# Shaping an antibody against a CheW-like domain

The target is a CheW-like domain-containing protein from an Elusimicrobiota bacterium, possibly just one domain of it. The site spans helices, strands and loops, mixing hydrophobic side chains with charged ones.

Target: MDWLMFGSFCVRFVCKGECFNVNWGEVLMLKQKTAGYVNKVVVLDTSTKWIYIGTLVEEDNSFFVLKEVDAFDVSDTALSKQEYVRMVKKDGVAPNRSKALVLKTIVTGITLVEDILI

Starting antibody Fv: VH: QVQLVQSGAEVKKPGASVKVSCKASGYNFKVYYMNWVRQAPGQGLEWMGWIKPYSGNTNYAQKVQGRVTMTADTSTSTAYMDLRSLRSDDTAVYYCARKTRPQPGRRRREMDVWGQGTTVTVSS VL: DIVMTQTPLSLSVTPGQPASISCKSSQSLVDDDGDSLLYWYLQKPGQPPQLLIYEASNRASGVPDRFSGSGSGTDFTLKISRVEAEDVGIYYCMQTLQPPYTFGQGTKVEIK

The predicted pose of the binder on its target:
Amino acid sequence: MDWLMFGSFCVRFVCKGECFNVNWGEVLMLKQKTAGYVNKVVVLDTSTKWIYIGTLVEEDNSFFVLKEVDAFDVSDTALSKQEYVRMVKKDGVAPNRSKALVLKTIVTGITLVEDILI
Amino acid sequence: QVQLVQSGAEVKKPGASVKVSCKASGYNFKVYYMNWVRQAPGQGLEWMGWIKPYSGNTNYAQKVQGRVTMTADTSTSTAYMDLRSLRSDDTAVYYCARKTRPQPGRRRREMDVWGQGTTVTVSS
Amino acid sequence: DIVMTQTPLSLSVTPGQPASISCKSSQSLVDDDGDSLLYWYLQKPGQPPQLLIYEASNRASGVPDRFSGSGSGTDFTLKISRVEAEDVGIYYCMQTLQPPYTFGQGTKVEIK
């Protein structure tokens, strides 16, 4: 019976049959690039014509969970995308949804509103 | 609640100008198109144009091109329609109407909220 | 310009009876997402127009289920299953596929 060790246990790769120590702390650090974004207003660029702007509440394996969200169609609005995100930085979000779950598989980028250049 | 409140009725002579106001409340004025639609007595609805309130960009119907100016004041959330060189066939009720924003999964592009209308009478 | 043609232009209906209004566009109103950008409005006497149906077949909030819209492309129908006194007014179809936004001529619905 092969087994894995973390900290005081050994990790085994099946194809080579070797046991070595894996630093799970470094792996967790690489997987949590968005850790500082919680409770901040973010822009979610997507592979669709929609962007989502709202406060990041949490995330799971499949979804970003946002509150006080505006879904913005970059192709059919009274503002260009650039005008809209700059207006949001200056004036805040005008939400059209109190909560939204956005599938991570369609998200192509996440930006803090505070990081938008004027 | 979303509301559009227009200025009062106007009586004008041919050759004069009229400026109708439309005060918006209850929503973010900057992010919605504002349309102007008129209706002559006993006639149907005629679209005059729209303005993008934030940029000031406009699109006018050909019939009124050259005589109309649409403006917006984002600090007061008020849209204006100025129609010059009035003729008797400009006698109509003038409406402002907000165009809705699209939603994911459905492209809603209707005029969903209308002002109460402003009667403009052009007579000698 | 997209021409919108309504028939009939006037309709006199016995209360409780059905009514049907046709709207035809000079070109397809289907957008890139496959939606028909056709809208129905009711203008009651002395009031601004109010939205009844969006995207050909969807009832707006607060609109009774006796109103229904159907059709796609160029041919659209508004039906009122049982006309009531409060349904009196002028019905317009409208397109927003492209400027200039255009309306049908209107259909006046009256009670006999």
């Amino acid at each position: 019976m092969d087994w894995l060790m973390f900290g005081s246990f050994c990790v085994r790769f099946v194809c080579k049959g070797e046991c070595f120590n894996v630093n799970w702390g470094e792996v967790l650090m690489l997987k949590q690039k968005t850790a500082g974004y919680v409770n901040k207003v973010v822009v979610l660029d997507t592979s669709t014509k929609w962007i989502y702007i709202g406060t990041l509440v949490e995330e799971d394996n499949s979804f970003f969970v946002l509150k006080e969200v505006d879904a913005f169609d970059v192709s059919d609005t009274a503002l260009s995308k650039q005008e809209y995100v700059r207006m949001v930085k200056k004036d805040g979000v005008a939400p059209n949804r109190s909560k939204a779950l956005v599938l991570k598989t369609i998200v192509t980028g996440i930006t803090l509103v505070e990081d938008i250049l004027i | 609640q979303v509301q559009l409140v227009q200025s009062g009725a106007e009586v004008k002579k041919p050759g004069a100008s009229v400026k109708v106001s439309c005060k918006a409340s209850g929503y973010n004025f900057k992010v919605y198109y504002m349309n102007w639609v008129r209706q002559a007595p006993g006639q149907g609805l005629e679209w005059m144009g729209w303005i993008k309130p934030y940029s000031g960009n406009t699109n006018y119907a050909q019939k009124v091109q050259g005589r109309v100016t649409m403006t917006a004041d984002t600090s007061t959330s008020t849209a204006y329609m100025d129609l010059r060189s009035l003729r008797s066939d400009d006698t109509a009720v003038y409406y402002c109407a907000r165009k809705t924003r699209p939603q994911p999964g459905r492209r809603r592009r209707e005029m969903d909220v209308w002002g109460q209308g402003t009667t403009v009478t052009v007579s000698s | 310009d997209i021409v919108m043609t309504q028939t009939p232009l006037s309709l006199s209906v016995t209360p409780g009876q059905p009514a049907s209004i046709s709207c035809k566009s000079s070109q397809s109103l289907v957008d890139d997402d496959g939606d028909s950008l056709l809208y129905w409005y009711l203008q009651k006497p002395g009031q601004p127009p109010q939205l009844l149906i969006y995207e050909a077949s969807n009832r707006a909030s607060g609109v009774p289920d006796r109103f229904s819209g159907s059709g796609s492309g160029t041919d659209f129908t508004l039906k009122i299953s049982r006309v009531e006194a409060e349904d009196v007014g002028i019905y317009y179809c409208m397109q927003t596929l492209q400027p200039p936004y255009t309306f049908g001529q209107g259909t006046k619905v009256e009670i006999k």

Numbering is sequential along each chain, and antibody residues are marked heavy or light. All structures and binding verdicts here are computed predictions, untested by experiment. Each round modifies the template, the best design so far.

## 1. Heavy Y33F

Q: Heavy Tyr33 rests against target Thr77 and Ala78, hydrogen-bonding to the Thr77 backbone. Is Y33F one to keep, cut or shrug at?

A: Keep; predicted binding improves, and this becomes the template. Phenylalanine retains both packing contacts without the hydrogen bond, suggesting that the ring matters more than the hydroxyl.

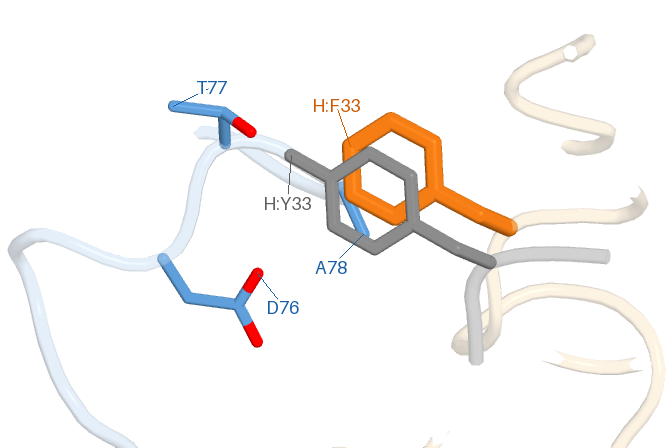
Heavy Y33F beside target Asp76, Thr77 and Ala78, with the old side chain gray, the new one orange and target residues blue. Only one of the repeated predictions is pictured each time, with dashes for its possible hydrogen bonds; a bond that most other predictions lack is treated as absent in the text.

## 2. Heavy F33Y/light S36N

Q: Heavy Phe33 contacts target Thr77 and Ala78; light Ser36 has no consistent partner. Would swapping the template for F33Y/S36N help?

A: No, a predicted setback, with no reliable placement on the target. Heavy Tyr33 is accommodated in the starting design, so suspicion falls on light Asn36.

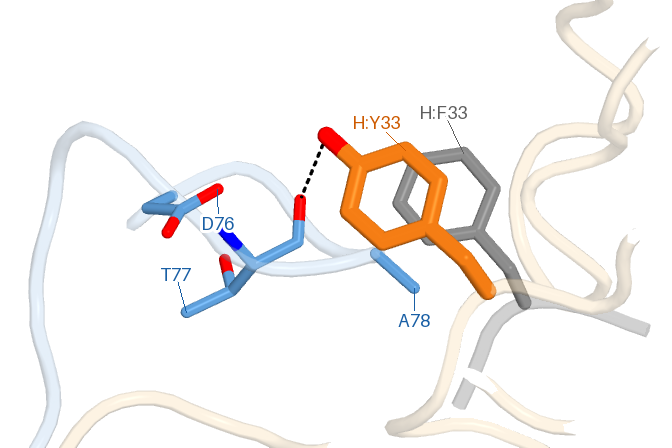
Heavy F33Y beside target Asp76, Thr77 and Ala78.

## 3. Heavy K52N/R107S

Q: Heavy Lys52 touches target Ala78, while heavy Arg107 pairs with target Asp73 near Lys49. Would K52N/R107S disrupt binding?

A: Yes, severely in the prediction, which finds no convincing complex. Losing the salt bridge may contribute, but either replacement could be responsible.

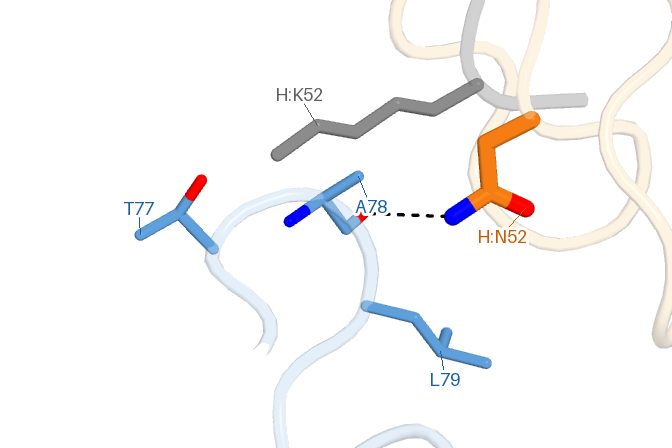
Heavy K52N beside target Thr77, Ala78 and Leu79.

## 4. Heavy N28D

Q: Heavy Asn28 grazes target Met87 and Ala94. What is the binding consequence of N28D?

A: Greatly reduced predicted binding, with the docking uncertain. A negative charge may be unwelcome beside these nonpolar residues, though such faint contacts hardly explain the drop.

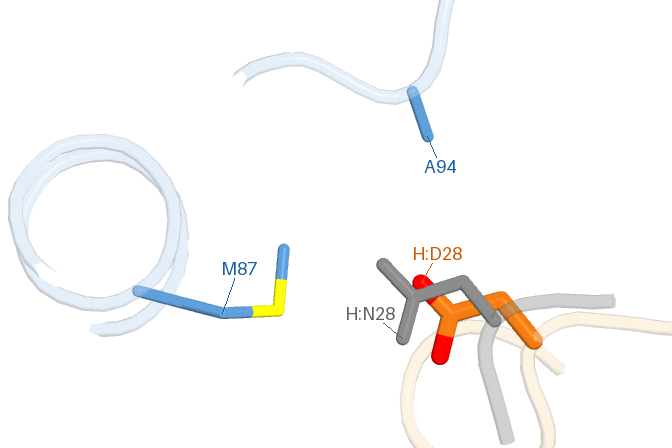
Heavy N28D beside target Met87 and Ala94.

## 5. Heavy V31M

Q: Heavy Val31, in CDR-H1, lies against target Leu79 and Met87. What is the call on V31M?

A: Keep; modelled binding improves, and the template gains heavy Met31. It holds both contacts and reaches target Tyr84, probably because a longer, flexible side chain fills this hydrophobic patch better. Elsewhere, heavy Gln103 meets target Asn96.

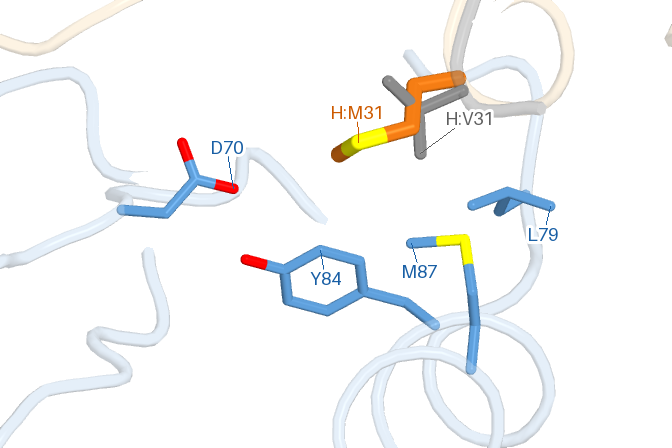
Heavy V31M beside target Leu79, Tyr84 and Met87.

## 6. Heavy Y32G/S55T

Q: Heavy Tyr32 and Ser55 brush target Ala78 and Glu83, respectively. Would Y32G/S55T improve on the template?

A: No, a large predicted setback, without a dependable binding geometry. Glycine may loosen CDR-H1, or branched threonine may crowd CDR-H2; this pairing cannot tell us which.

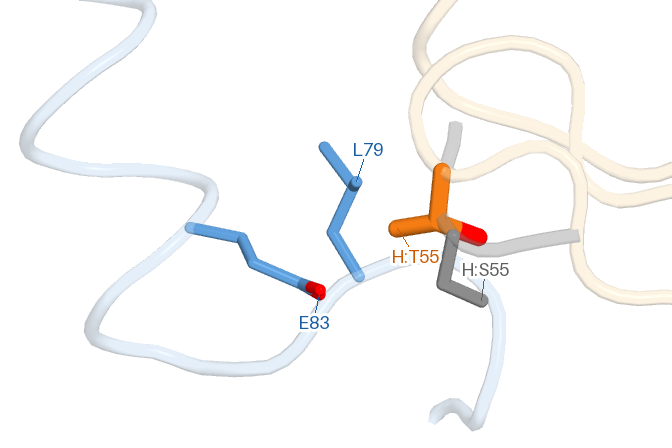
Heavy S55T beside target Leu79 and Glu83.

## 7. Heavy R101A/R108S

Q: In CDR-H3, heavy Arg101 forms a salt bridge with target Asp70, while heavy Arg108 has no lasting contact. Would R101A/R108S disrupt binding?

A: Yes, predicted binding suffers badly, and no trustworthy pose emerges. Removing two positive charges plausibly weakens attraction to this aspartate-rich surface, though their individual shares are unknown.

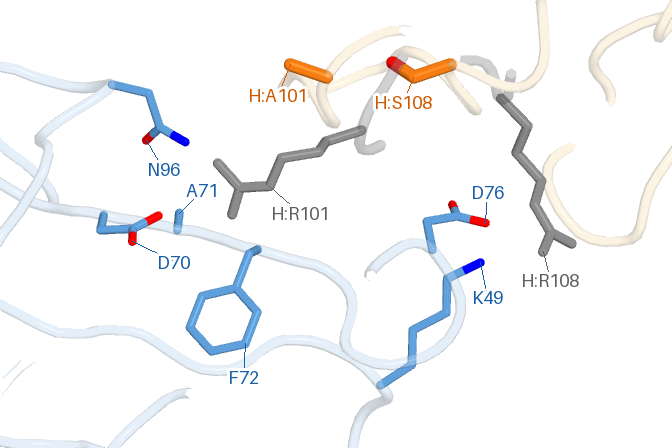
Heavy R101A/R108S with target Lys49, Asp70 and Asp76.

## 8. Heavy K52I/Q103K

Q: Heavy Lys52 leans on target Ala78, and heavy Gln103 on target Asn96. How would you summarise the effect of K52I/Q103K?

A: Sharply reduced computed binding, with the complex unresolved. Isoleucine's branching may fit poorly, or the new lysine may be repelled by target Arg97.

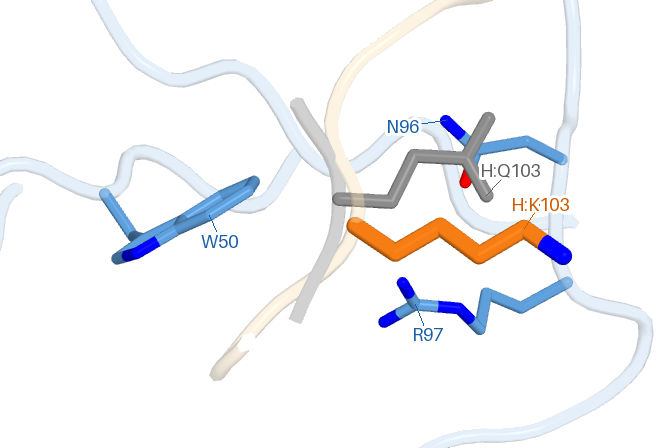
Heavy Q103K beside target Trp50, Asn96 and Arg97.

## 9. Heavy Y32N/K52Y

Q: Heavy Tyr32 skims target Ala78, which heavy Lys52 contacts more fully. Is Y32N/K52Y a keep, a cut or indifferent?

A: Cut; predicted binding is far worse, and the antibody's placement is unclear. Both variants lacking heavy Tyr32 fare badly, hinting that its ring supports the loop, but each carries a second replacement.

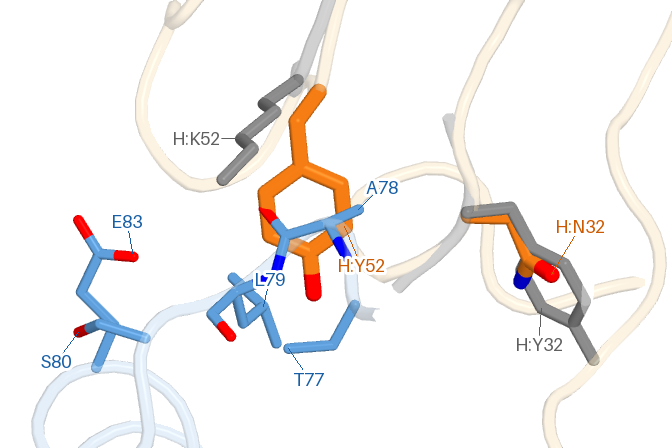
Heavy Y32N/K52Y laid onto the earlier design's pose, near target Thr77, Ala78, Leu79 and Glu83.

## 10. Heavy P102S

Q: Heavy Pro102 sits against target Asp73 and Asp76. Would switching to P102S give a better binder?

A: Yes, a predicted improvement and the new template. Serine contacts target Trp50 and Asp76 and hydrogen-bonds to the latter. Proline cannot donate such a bond, which may explain the gain. Heavy Met31 also acquires a backbone hydrogen bond with target Ala78, while heavy Lys30 loses its salt bridge to target Asp91.

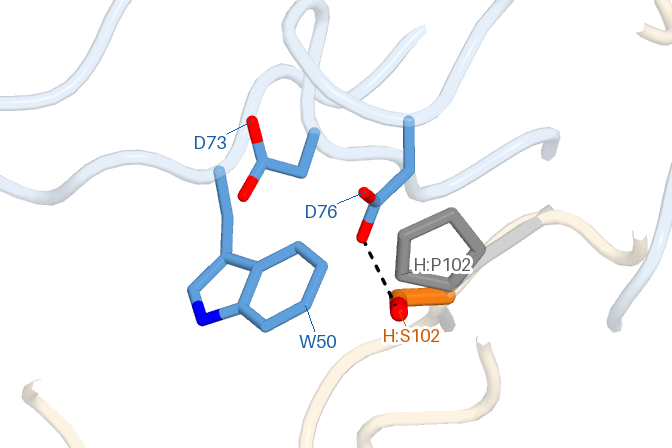
Heavy P102S beside target Trp50, Asp73 and Asp76.

## 11. Heavy K52F

Q: Heavy Lys52 still rests on target Ala78. Would K52F disrupt binding?

A: No, predicted binding looks undisturbed, and the template stays. The ring covers target Thr77, Ala78 and Leu79, and heavy Lys30 regains its salt bridge, but heavy Met31 loses its backbone hydrogen bond. Gains and losses may cancel.

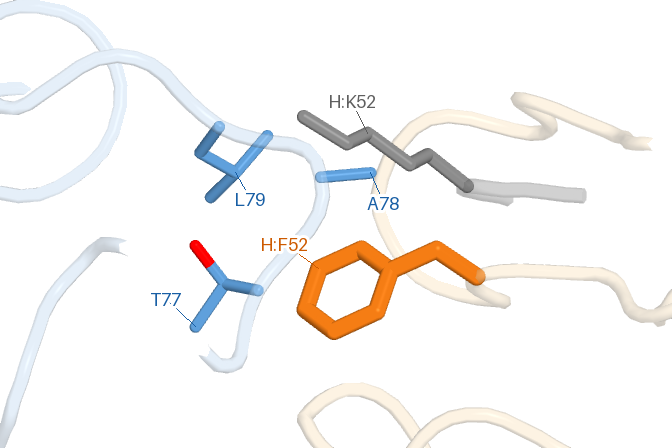
Heavy K52F beside target Thr77, Ala78 and Leu79.

## 12. Heavy N57E

Q: Heavy Asn57, in CDR-H2, makes no sustained target contact. What does N57E do to binding?

A: Predicted binding is essentially unaltered, so the template stands. Glutamate finds no partner either, probably leaving its charge too distant to matter.

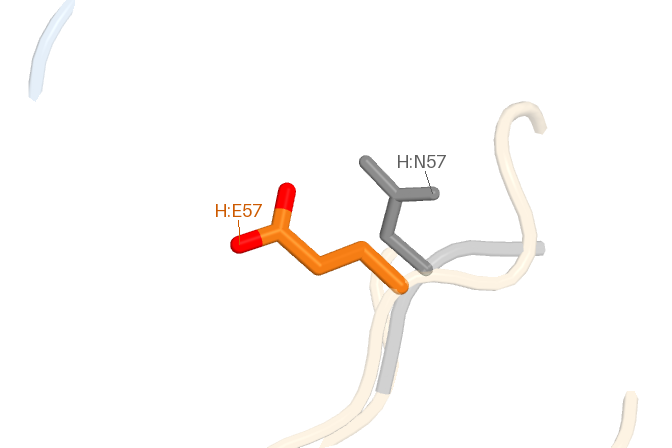
Heavy N57E, with no target residue close enough to draw.

## 13. Heavy K52F/Q103S

Q: Heavy Lys52 touches target Ala78, and heavy Gln103 now hydrogen-bonds to target Arg97. What is your call on K52F/Q103S?

A: Keep; computed binding improves, and both enter the template. Phenylalanine again spans target Thr77 to Leu79, while serine only grazes target Trp50, Ala71, Asn96 and Arg97. Since K52F alone is neutral, Q103S appears to tip the balance, at least in its company. A smaller side chain may let CDR-H3 settle, but the contacts offer no clear explanation.

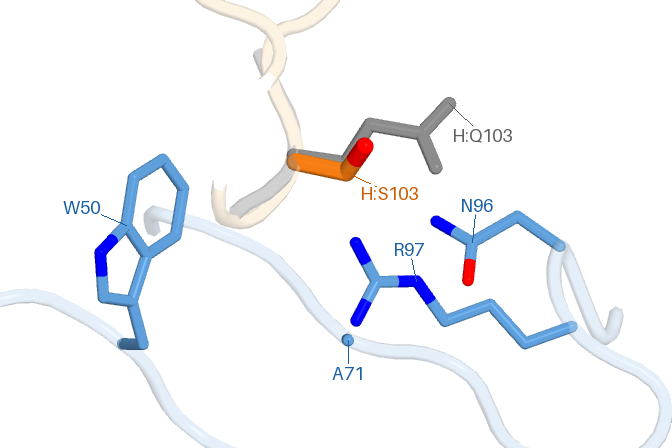
Heavy Q103S beside target Trp50, Ala71, Asn96 and Arg97.

## 14. Heavy R109L/light D33E

Q: Heavy Arg109 forms salt bridges with target Asp73 and Asp76, as light Asp33 does with target Lys49. Would trading the template for R109L/D33E help?

A: Yes, a predicted improvement, and both carry forward. Leucine makes no stable contact, but heavy Arg108 takes over both aspartates, despite approaching the like-charged target Lys49. Light Glu33 preserves the bridge to that lysine. Either the arginine handover or glutamate's longer reach could underlie the gain.

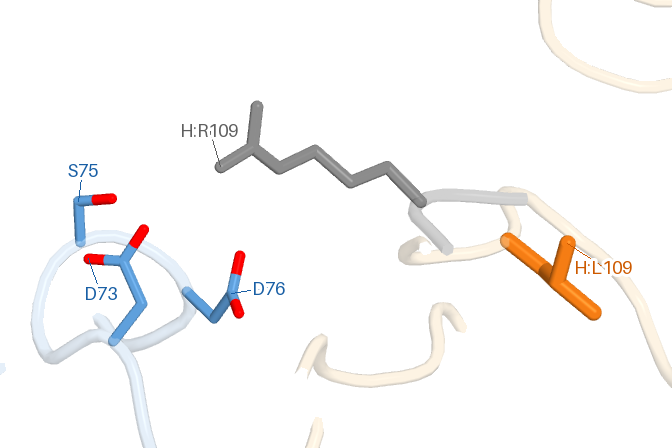
Heavy R109L beside target Asp73, Ser75 and Asp76.

## What this target wants

The best design combines heavy Y33F/V31M/P102S/K52F/Q103S/R109L with light D33E. It is predicted to bind far better than the start, through a confidently modelled interface.

Final antibody: VH: QVQLVQSGAEVKKPGASVKVSCKASGYNFKMYFMNWVRQAPGQGLEWMGWIFPYSGNTNYAQKVQGRVTMTADTSTSTAYMDLRSLRSDDTAVYYCARKTRSSPGRRRLEMDVWGQGTTVTVSS VL: DIVMTQTPLSLSVTPGQPASISCKSSQSLVDDEGDSLLYWYLQKPGQPPQLLIYEASNRASGVPDRFSGSGSGTDFTLKISRVEAEDVGIYYCMQTLQPPYTFGQGTKVEIK

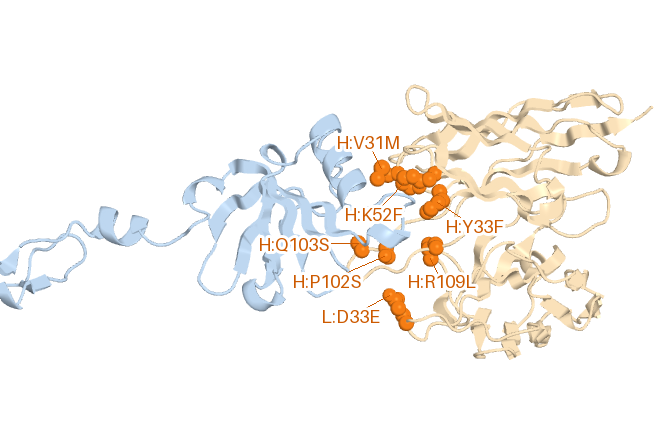
The final complex, with the target pale blue, the antibody pale orange and side chains that differ from the start as orange spheres.

The predictions favor hydrophobic cover over target Thr77 to Leu79, Tyr84 and Met87, supplied by flexible heavy Met31 and aromatic heavy Phe33, Phe52 and Tyr54. In CDR-H3, they favor small polar residues at heavy 102 and 103, with heavy Ser102 hydrogen-bonding to target Asp76. Alongside, heavy Pro104 nestles against target Trp50, Tyr52, Ala71 and Arg97.

Complementary charges complete the modelled interface: heavy Arg108 meets target Asp73 and Asp76, heavy Lys30 meets target Asp91, and light Glu33 meets target Lys49. Heavy Arg101 now lies against target Asp76 and hydrogen-bonds to target Tyr84.

The predictions argue against aspartate at heavy 28 and prefer phenylalanine to tyrosine at heavy 33. More tentatively, because the evidence comes from paired replacements, they discourage asparagine at light 36, lysine at heavy 103, removing heavy Tyr32, and stripping CDR-H3 arginines unless another takes over their salt bridges.